Q: A tyrosine on one of the target's strands touches both helices of an 84-residue minibinder. The target is a pyridoxamine 5'-phosphate oxidase family protein from Haloarchaeobius.

Target sequence: MEHVEYVYTFGMEPDEVERRLTEQGHGTLALADEGDAYAIPISYHYDAEDERILVRLAEHEGSDKMHYAETTTTATLVLYGSPESDESWSIVVRGGLTPADDLTDAEINELYQPIRVFGEDVAELEPTFWALHPDEITGRRTGDVGEE

Starting binder: GFSVDDAHDYLLNFLKRSGNGRAILALTFFLAALLTFEANGDPVDADTIKIDFDDENFPYFDDGFDDPLTEEEVKAEIERFLRR

Predicted structure:
């Protein structure tokens, strides 16, 4: 059995969760269909007022992501940060995922940053937008021993 | 079962031990899949986790990554984690 140093973790304050979720803009989205899972890095936009996370999923040949997006009962978004200042943090969001067609131009523009398309014409991509509706948002962080 | 608190603890403790961005990303895929299976009541099997290297959604690298992981590398990291 490996020796593992234990790191104390603490619940993030709600204001910190909202700030990190707002500022990060990317994470890992996991979807599932009856015992199969599909995980993908994504860009997102957190809309705190409407309590949803907007995601762009680009369809390309050979991609199964739309199938999993349509079939998953719960989607999970995981993000983390390890800033140079020594405190690491993680946020987990779980909720339902539904197609979205009510994005503003600003929201659409934000989700197209940063686009990298190797060997493909961007005009030929047919993105779809989805909204993750959080049922649960949790955040934890590290701290020094004895921190309150 | 595997809880959200478990996922946070695993990830934060792994971040403490590792400066390898590939390994951290592989762990993050694994933990996200585990949580999704738990929410759906499905059994976990690493061979049922499919990773999409859609670099359109993948942000250009910060200081933590040299190159994106290949599918083989992600699977290898997951298998290493499961053996622990």
């Amino acid at each position: 059995m490996e020796h593992v140093e234990y790191v104390y973790t603490f619940g993030m304050e709600p204001d910190e969760v909202e700030r990190r979720l707002t500022e990060q803009g990317h994470g890992t989205l996991a979807l599932a269909d009856e015992g199969d899972a599909y995980a993908i890095p994504i860009s997102y936009h957190y809309d705190a007022e409407d309590e949803r996370i907007l995601v762009r999923l680009a369809e390309h040949e050979g991609s199964d992501k739309m199938h999993y997006a349509e079939t998953t009962t719960t989607a999970t978004l995981v993000l983390y940060g390890s800033p140079e200042s020594d405190e690491s943090w993680s946020i987990v969001v779980r909720g339902g995922l539904t197609p979205a067609d009510d994005l503003t131009d600003a929201e659409i523009n934000e989700l197209y940053q940063p686009i990298r398309v190797f060997g493909e014409d961007v005009a030929e991509l047919e993105p779809t937008f989805w909204a993750l509706h959080p049922d649960e948002i949790t955040g934890r962080r590290t701290g020094d021993v004895g921190e309150e | 079962g595997f809880s959200v608190d478990d996922a946070h603890d695993y990830l934060l403790n792994f971040l403490k031990r590792s400066g390898n961005g590939r390994a951290i990303l592989a762990l993050t895929f694994f933990l996200a899949a585990l949580l999704t299976f738990e929410a759906n009541g499905d059994p976990v099997d690493a061979d049922t986790i499919k990773i999409d290297f859609d670099d359109e959604n993948f942000p250009y690298f910060d200081d933590g990554f040299d190159d994106p992981l290949t599918e083989e590398e992600v699977k290898a990291e997951i298998e290493r984690f499961l053996r622990r």

How do they fit together?

A: The binder's helices lie across the target's strands around that tyrosine, Y80, while a binder strand pairs with the backbone of target A37 and A39. All structures and binding changes here are computed, not measured. Each mutant is built on the incumbent, the best design so far, and compared with it.

Q: In the binder's first helix, L11 touches target Y80 and K16 touches target V7. What do L11K and K16R do to the strength of the complex?

A: They are predicted to weaken it. Both contacts persist, while K11 hydrogen-bonds to target S90 and R16 forms a salt bridge with target E5. Partly burying a charge beside the tyrosine may cost more than these bonds repay.

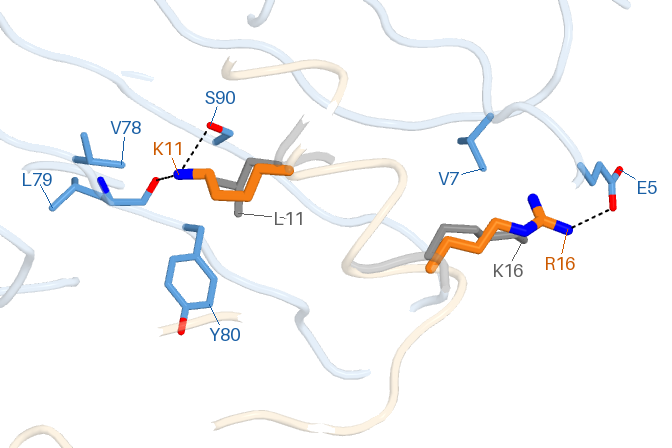
L11K and K16R near target E5, V7, Y80 and S90, with old side chains gray, new ones orange and target residues blue. The close-ups each come from a single predicted structure, whose polar contacts are dashed; the text goes by what most predictions agree on, which may be fewer bonds.

Q: Consider F29M and E56W. F29, in the second helix, meets target T28, A39, I40 and P41; loop residue E56 pairs with target R56. Is binding raised, lowered or preserved?

A: Preserved, in the prediction, so the incumbent stays. M29 reaches the same residues, suggesting that the ring is dispensable. W56 gives up the salt bridge and only grazes target P41.

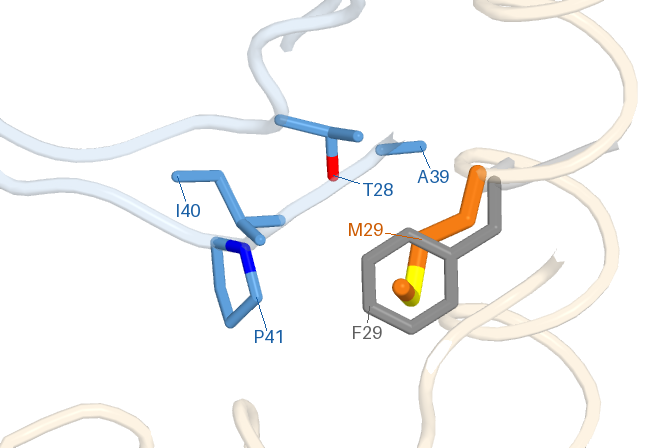
F29M beside target T28, A39, I40 and P41.

Q: Binder R17 rests against target V4, and binder I24 against target Y80. Are the helix replacements R17W and I24Y harmful or helpful?

A: Harmful, the predictions suggest. Each ring keeps its predecessor's partner, but binder L11 and L15 lose target Y80. The bulkier Y24 may displace them, though W17 could also contribute.

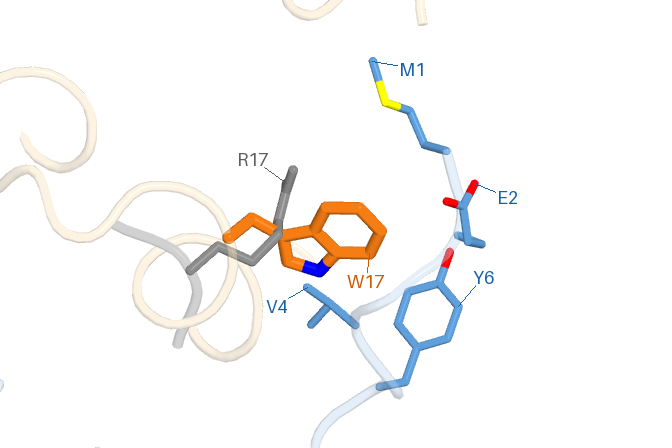
R17W near target M1, E2, V4 and Y6.

Q: On the binder's strand, I49 only brushes target A37, while E56 still pairs with target R56. What do I49V and E56A do to the complex?

A: Nothing notable is predicted, and neither is kept. V49 remains marginal, and A56 makes only faint contacts, including target A58 and H60. Again the salt bridge looks expendable.

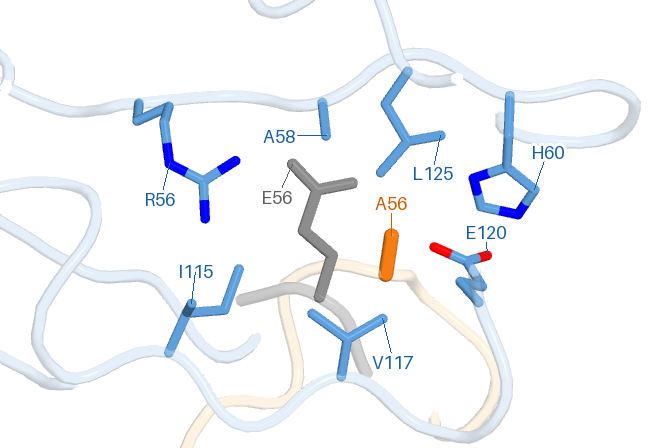
E56A with target R56, A58 and H60.

Q: Consider H8Q and F58Y. H8, in the first helix, hydrogen-bonds to target S90 and T138 and touches I91, V92, G139 and R140. Binder loop residue F58 meets target P41. Which way does binding move?

A: Predicted binding rises, making this mutant the incumbent. Q8 bonds to the backbones of target S90 and T138 and to the S90 side chain. Y58 retains target P41, and binder D5 gains a salt bridge to target R140. A flexible amide may suit those backbone groups, although neither replacement is tested alone.

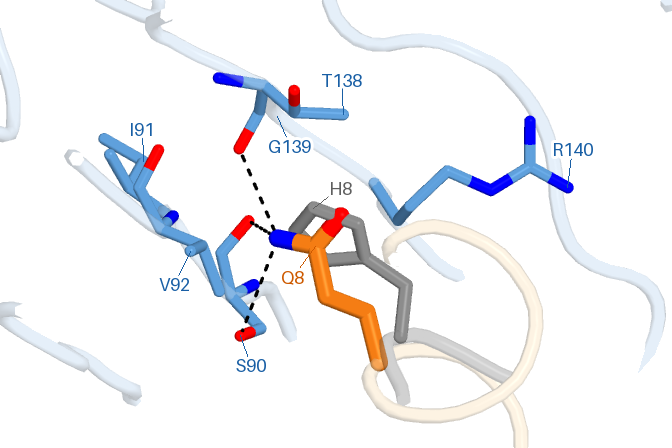
H8Q among target S90, V92, T138 and R140.

Q: Q8 now holds those bonds, and strand residue D52 hydrogen-bonds to target Y38 and touches I40. Do Q8Y and D52Y hurt or help?

A: They hurt predicted binding badly. Y8 still makes hydrogen bonds, but binder V4 loses target V92 and T138. Y52 keeps its backbone pairing while losing the bond to target Y38 and contact with I40. Either ring may be too bulky.

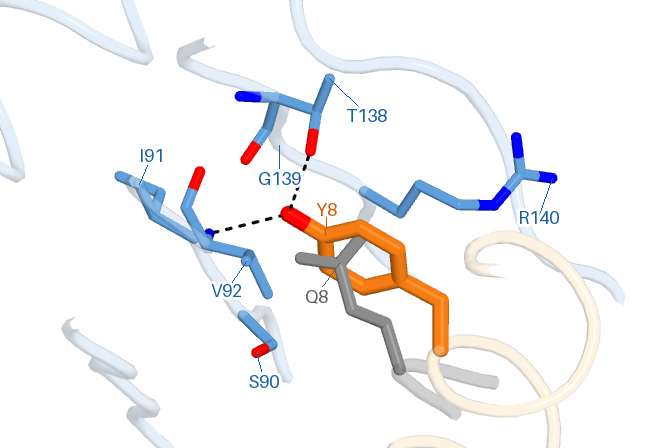
Q8Y among target S90, V92, T138 and R140.

Q: In the binder's loop, D55 forms a salt bridge with target K65, and P59 touches target P41. What do D55N and P59D do to binding?

A: Little, as modelled, so both are dropped. N55 hydrogen-bonds to target K65, perhaps standing in for the charge pair, while D59 just skims target S43, R56 and F118.

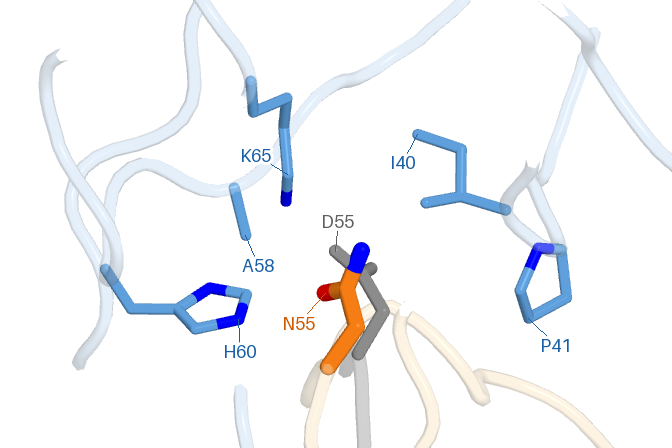
D55N near target P41, H60 and K65.

Q: Consider N40Y and D55S. N40, ending the second helix, touches target T73 and hydrogen-bonds to T74; D55 pairs with target K65. Does binding rise, fall or hold?

A: It falls steeply in the prediction. Y40 finds no stable partner, and S55 only grazes target I115. Losing both polar attachments may loosen the whole fit, since the first helix sheds contacts too.

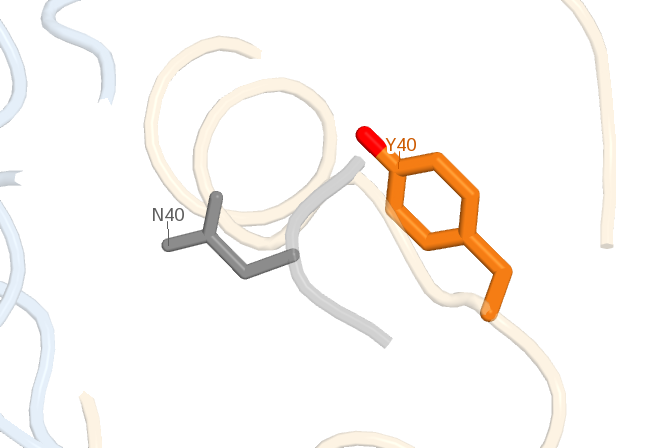
N40Y, with the old binder overlaid on the new pose and no target residue near enough to draw.

Q: L11 leans on target Y80, while strand residue K50 touches target Y38 and pairs with D64. Are L11Y and K50Y harmful or helpful?

A: Harmful, by the computed result. Y11 reaches target Y80 and S90, but binder Q8 no longer nestles against that serine. Y50 keeps only its backbone bonds. Crowding near Q8 or the lost lysine contacts could be responsible.

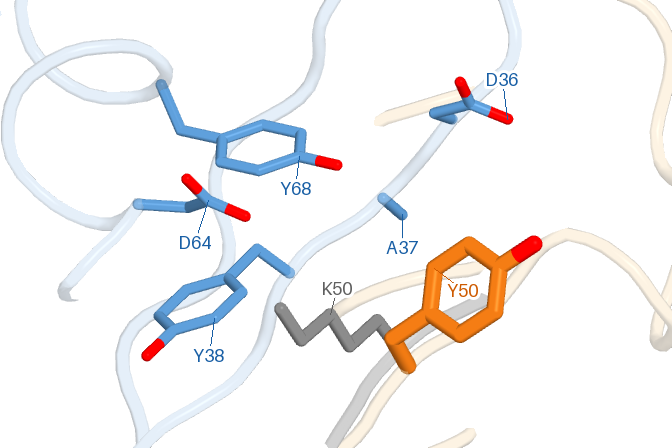
K50Y beside target A37, Y38 and D64.

Q: What about L11V with L25D? L11 has its contact with target Y80, whereas L25, in the second helix, only brushes target T28 and Y80.

A: The modelled complex is much weaker. Neither new residue holds a contact, and binder V4 and Q8 lose packing against target T138. Valine may be too short, and aspartate may be costly beside a nonpolar patch.

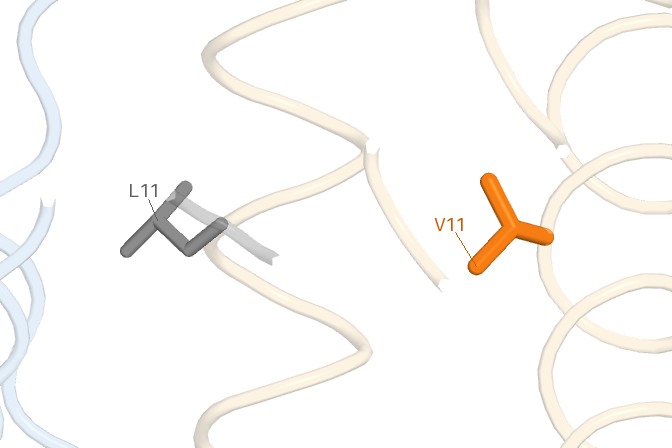
L11V, with the old binder superposed on the new pose and no target residue within drawing range.

Q: Consider F37Q and T48K. F37, in the second helix, covers target A32, G35, D36 and A37; loop residue T48 bonds to the backbones of target G35 and A37. Is binding raised, lowered or preserved?

A: Raised, as predicted here, and both join the incumbent. Q37 hydrogen-bonds to the backbone of target G35 and touches A37. K48 lies along target G35 and D36, keeping the backbone pairing. This acidic turn may prefer an amide and a nearby positive charge, but their effects cannot be separated.

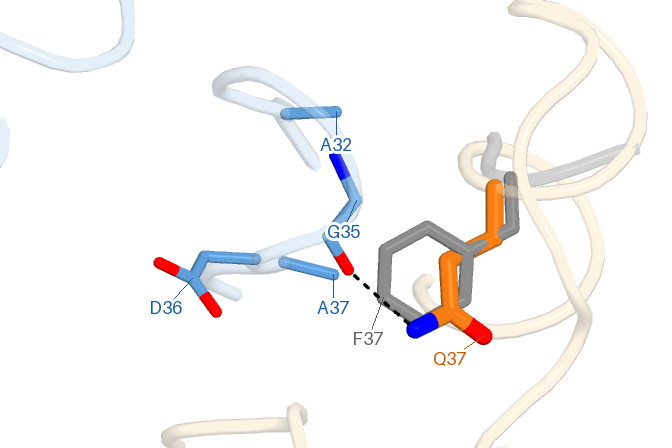
F37Q at target A32, G35, D36 and A37.

Q: With Q37 bonded to target G35, and F29 still against target T28 and A39 through P41, are F29S and Q37L harmful or helpful?

A: Neither, apparently, in the prediction; the incumbent stands. S29 hydrogen-bonds to target T28, and binder L25 reaches target P41, possibly compensating for the ring. L37 touches target G35 and A37 without the hydrogen bond, so that bond seems inessential.

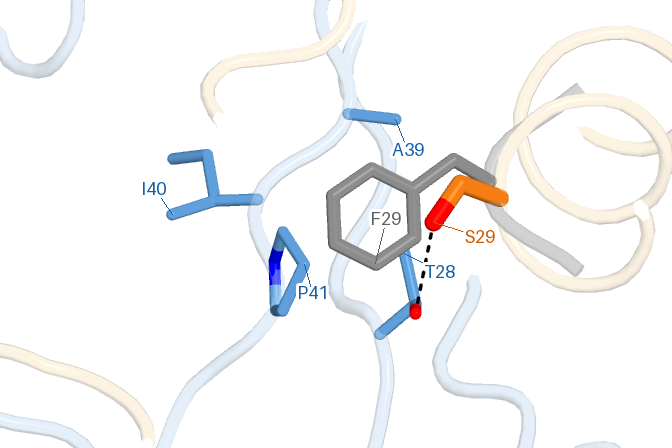
F29S beside target T28, A39, I40 and P41.

Q: Q8 bonds to the backbones of target S90 and T138, and P59 now touches target I115. What do Q8F and P59W do to the complex?

A: They lower its predicted strength. F8 occupies the same site without those bonds, W59 meets target F118, and binder D9 loses target T9 and R140. This fits a preference for an amide over a ring at position 8, though W59 may share the blame.

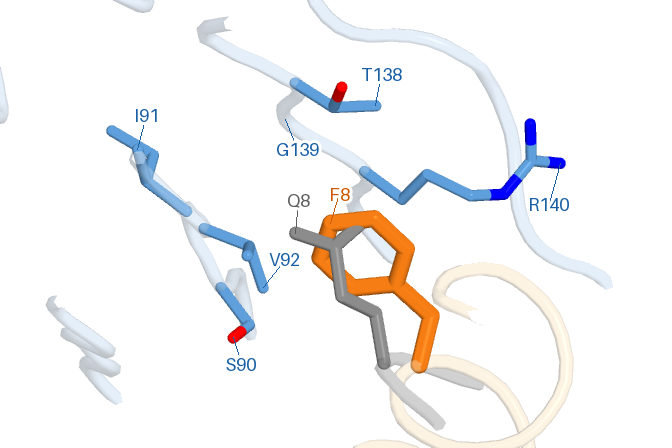
Q8F among target S90, V92, T138 and R140.

Q: Consider A32D and A39S in the binder's second helix, where A32 touches target V78, and A39 touches target T74 and R94. How does binding respond?

A: It is expected to hold level, and neither is adopted. D32 hydrogen-bonds to target T28, and S39 to target R94. Binder L35 and T36 lose bonds to target R94 and A30, respectively, perhaps cancelling the gains.

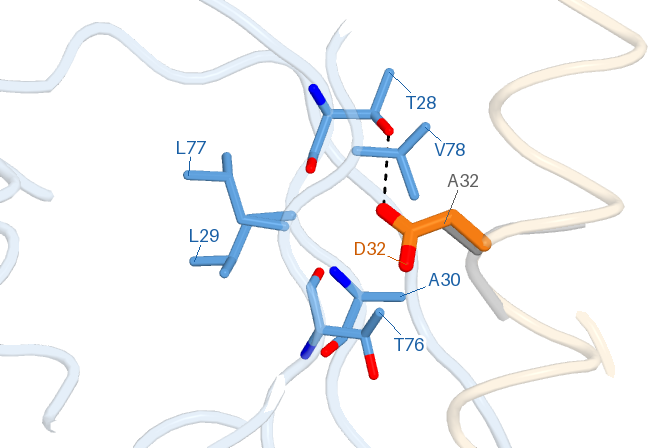
A32D near target T28, A30, T76 and V78.

Q: N40 bonds to the backbones of target T73 and T74, and K48 lies against target G35 and D36. Do N40R and K48N help or harm?

A: Neither, as computed, leaving the incumbent in place. R40 bonds instead to the backbones of target T71 and T72, while N48 retains only backbone pairing. Unlike tyrosine, arginine keeps hold of this target loop, which may explain the tolerance.

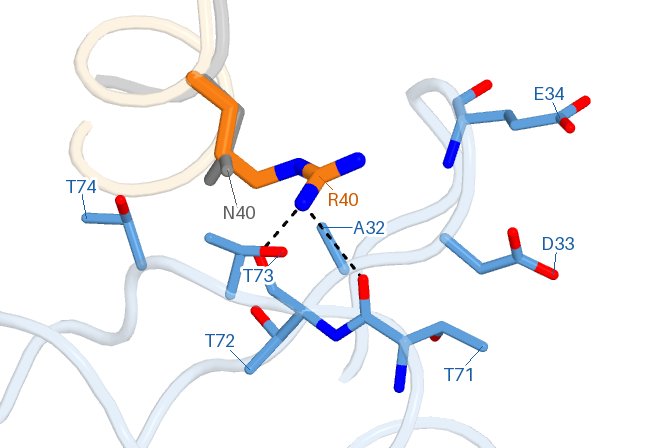
N40R beside target A32 and T71 through T74.

Q: D5, in the first helix, pairs with target R140, and E56 now touches target A58. What do D5E and E56D do to binding?

A: Nothing notable in the prediction, so neither stays. Binder E5 touches target T138 and R140 without the salt bridge, while D56 gains one with target R56. The changes may offset each other.

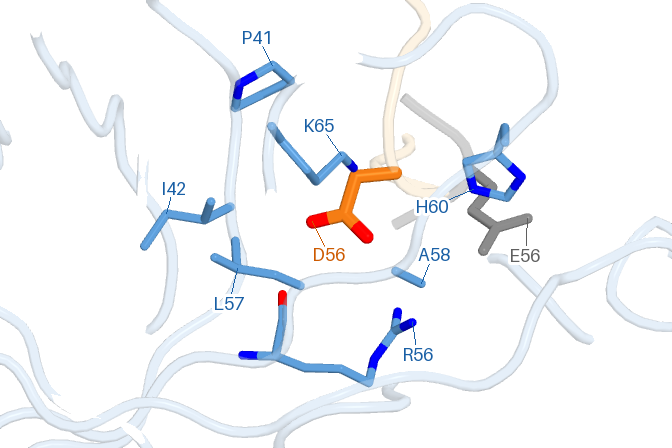
E56D near target R56, A58 and H60.

Q: Consider L15M and Y60E. L15, in the first helix, touches target Y80; loop residue Y60 hardly reaches target I115. Does binding rise, fall or hold?

A: It is predicted to rise, and this mutant becomes the incumbent. M15 keeps target Y80, and E60 has no lasting contact. Binder D52 gains target H60 and binder N57 gains target P41, while K50 loses its bridge to target D64. These contacts do not clearly explain the improvement.

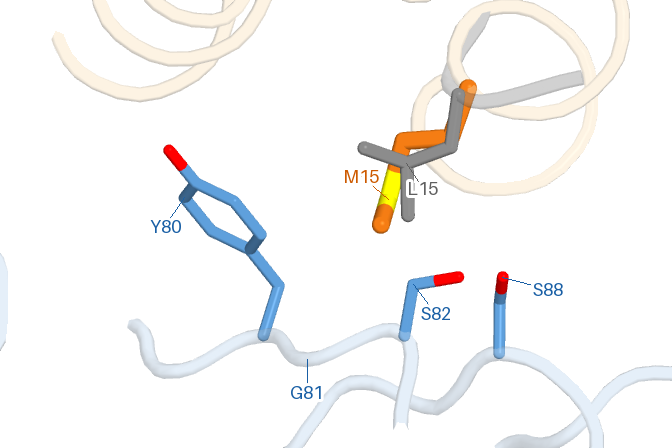
L15M beside target Y80, G81, S82 and S88.

Q: On the helices, D9 bonds to target T9 and R140, while T36 bonds to target A30 and T76. Are D9A and T36A harmful or helpful?

A: Neither, the predictions suggest, and they are not retained. A9 only brushes target Y6 and T9, and A36 still touches target A30. The lost polar bonds may be worth little more than bonds to water.

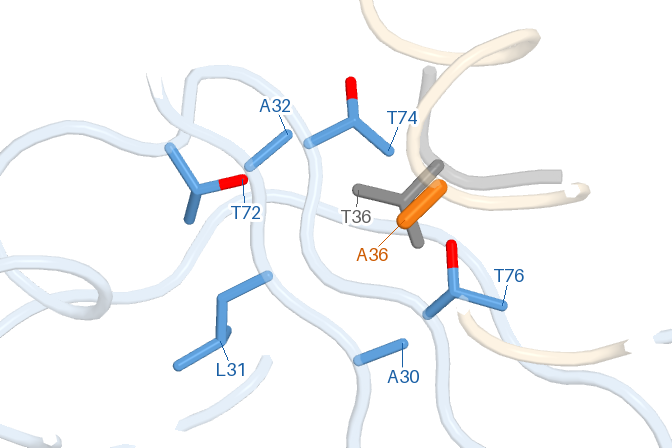
T36A near target A30, L31 and T76.

Q: Which design comes out best overall?

A: The one carrying H8Q, L15M, F37Q, T48K, F58Y and Y60E. Its predicted binding is far better than the starting binder's, and its interface is modelled with confidence.

Final binder: GFSVDDAQDYLLNFMKRSGNGRAILALTFFLAALLTQEANGDPVDADKIKIDFDDENYPEFDDGFDDPLTEEEVKAEIERFLRR

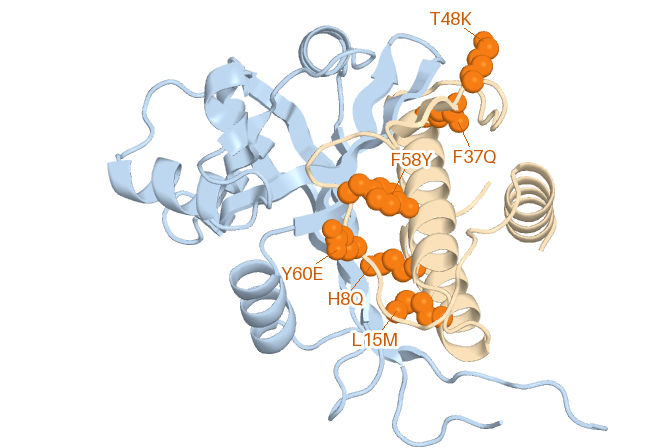
The whole final complex, with the target pale blue, the binder pale orange and side chains that differ from the start as orange spheres.

Q: What does this target want from a binder?

A: The predictions favor nonpolar, nonaromatic side chains around target Y80, supplied by binder L11, M15 and I24. They favor glutamine at binder position 8, reaching the backbones of target S90 and T138, and a polar side chain at 40 that can bond to the target's threonine-rich loop. Binder positions 48, 50 and 52 supply backbone pairing with target A37 and A39, and Q37 with K48 suits the neighboring turn. Binder positions 29 and 56 are comparatively permissive.

The predictions disfavor mutants with phenylalanine or tyrosine at binder position 8, lysine, tyrosine or valine at 11, aspartate at 25, or tyrosine at 24, 40, 50 or 52. Since the replacements come in pairs, each individual preference remains an inference.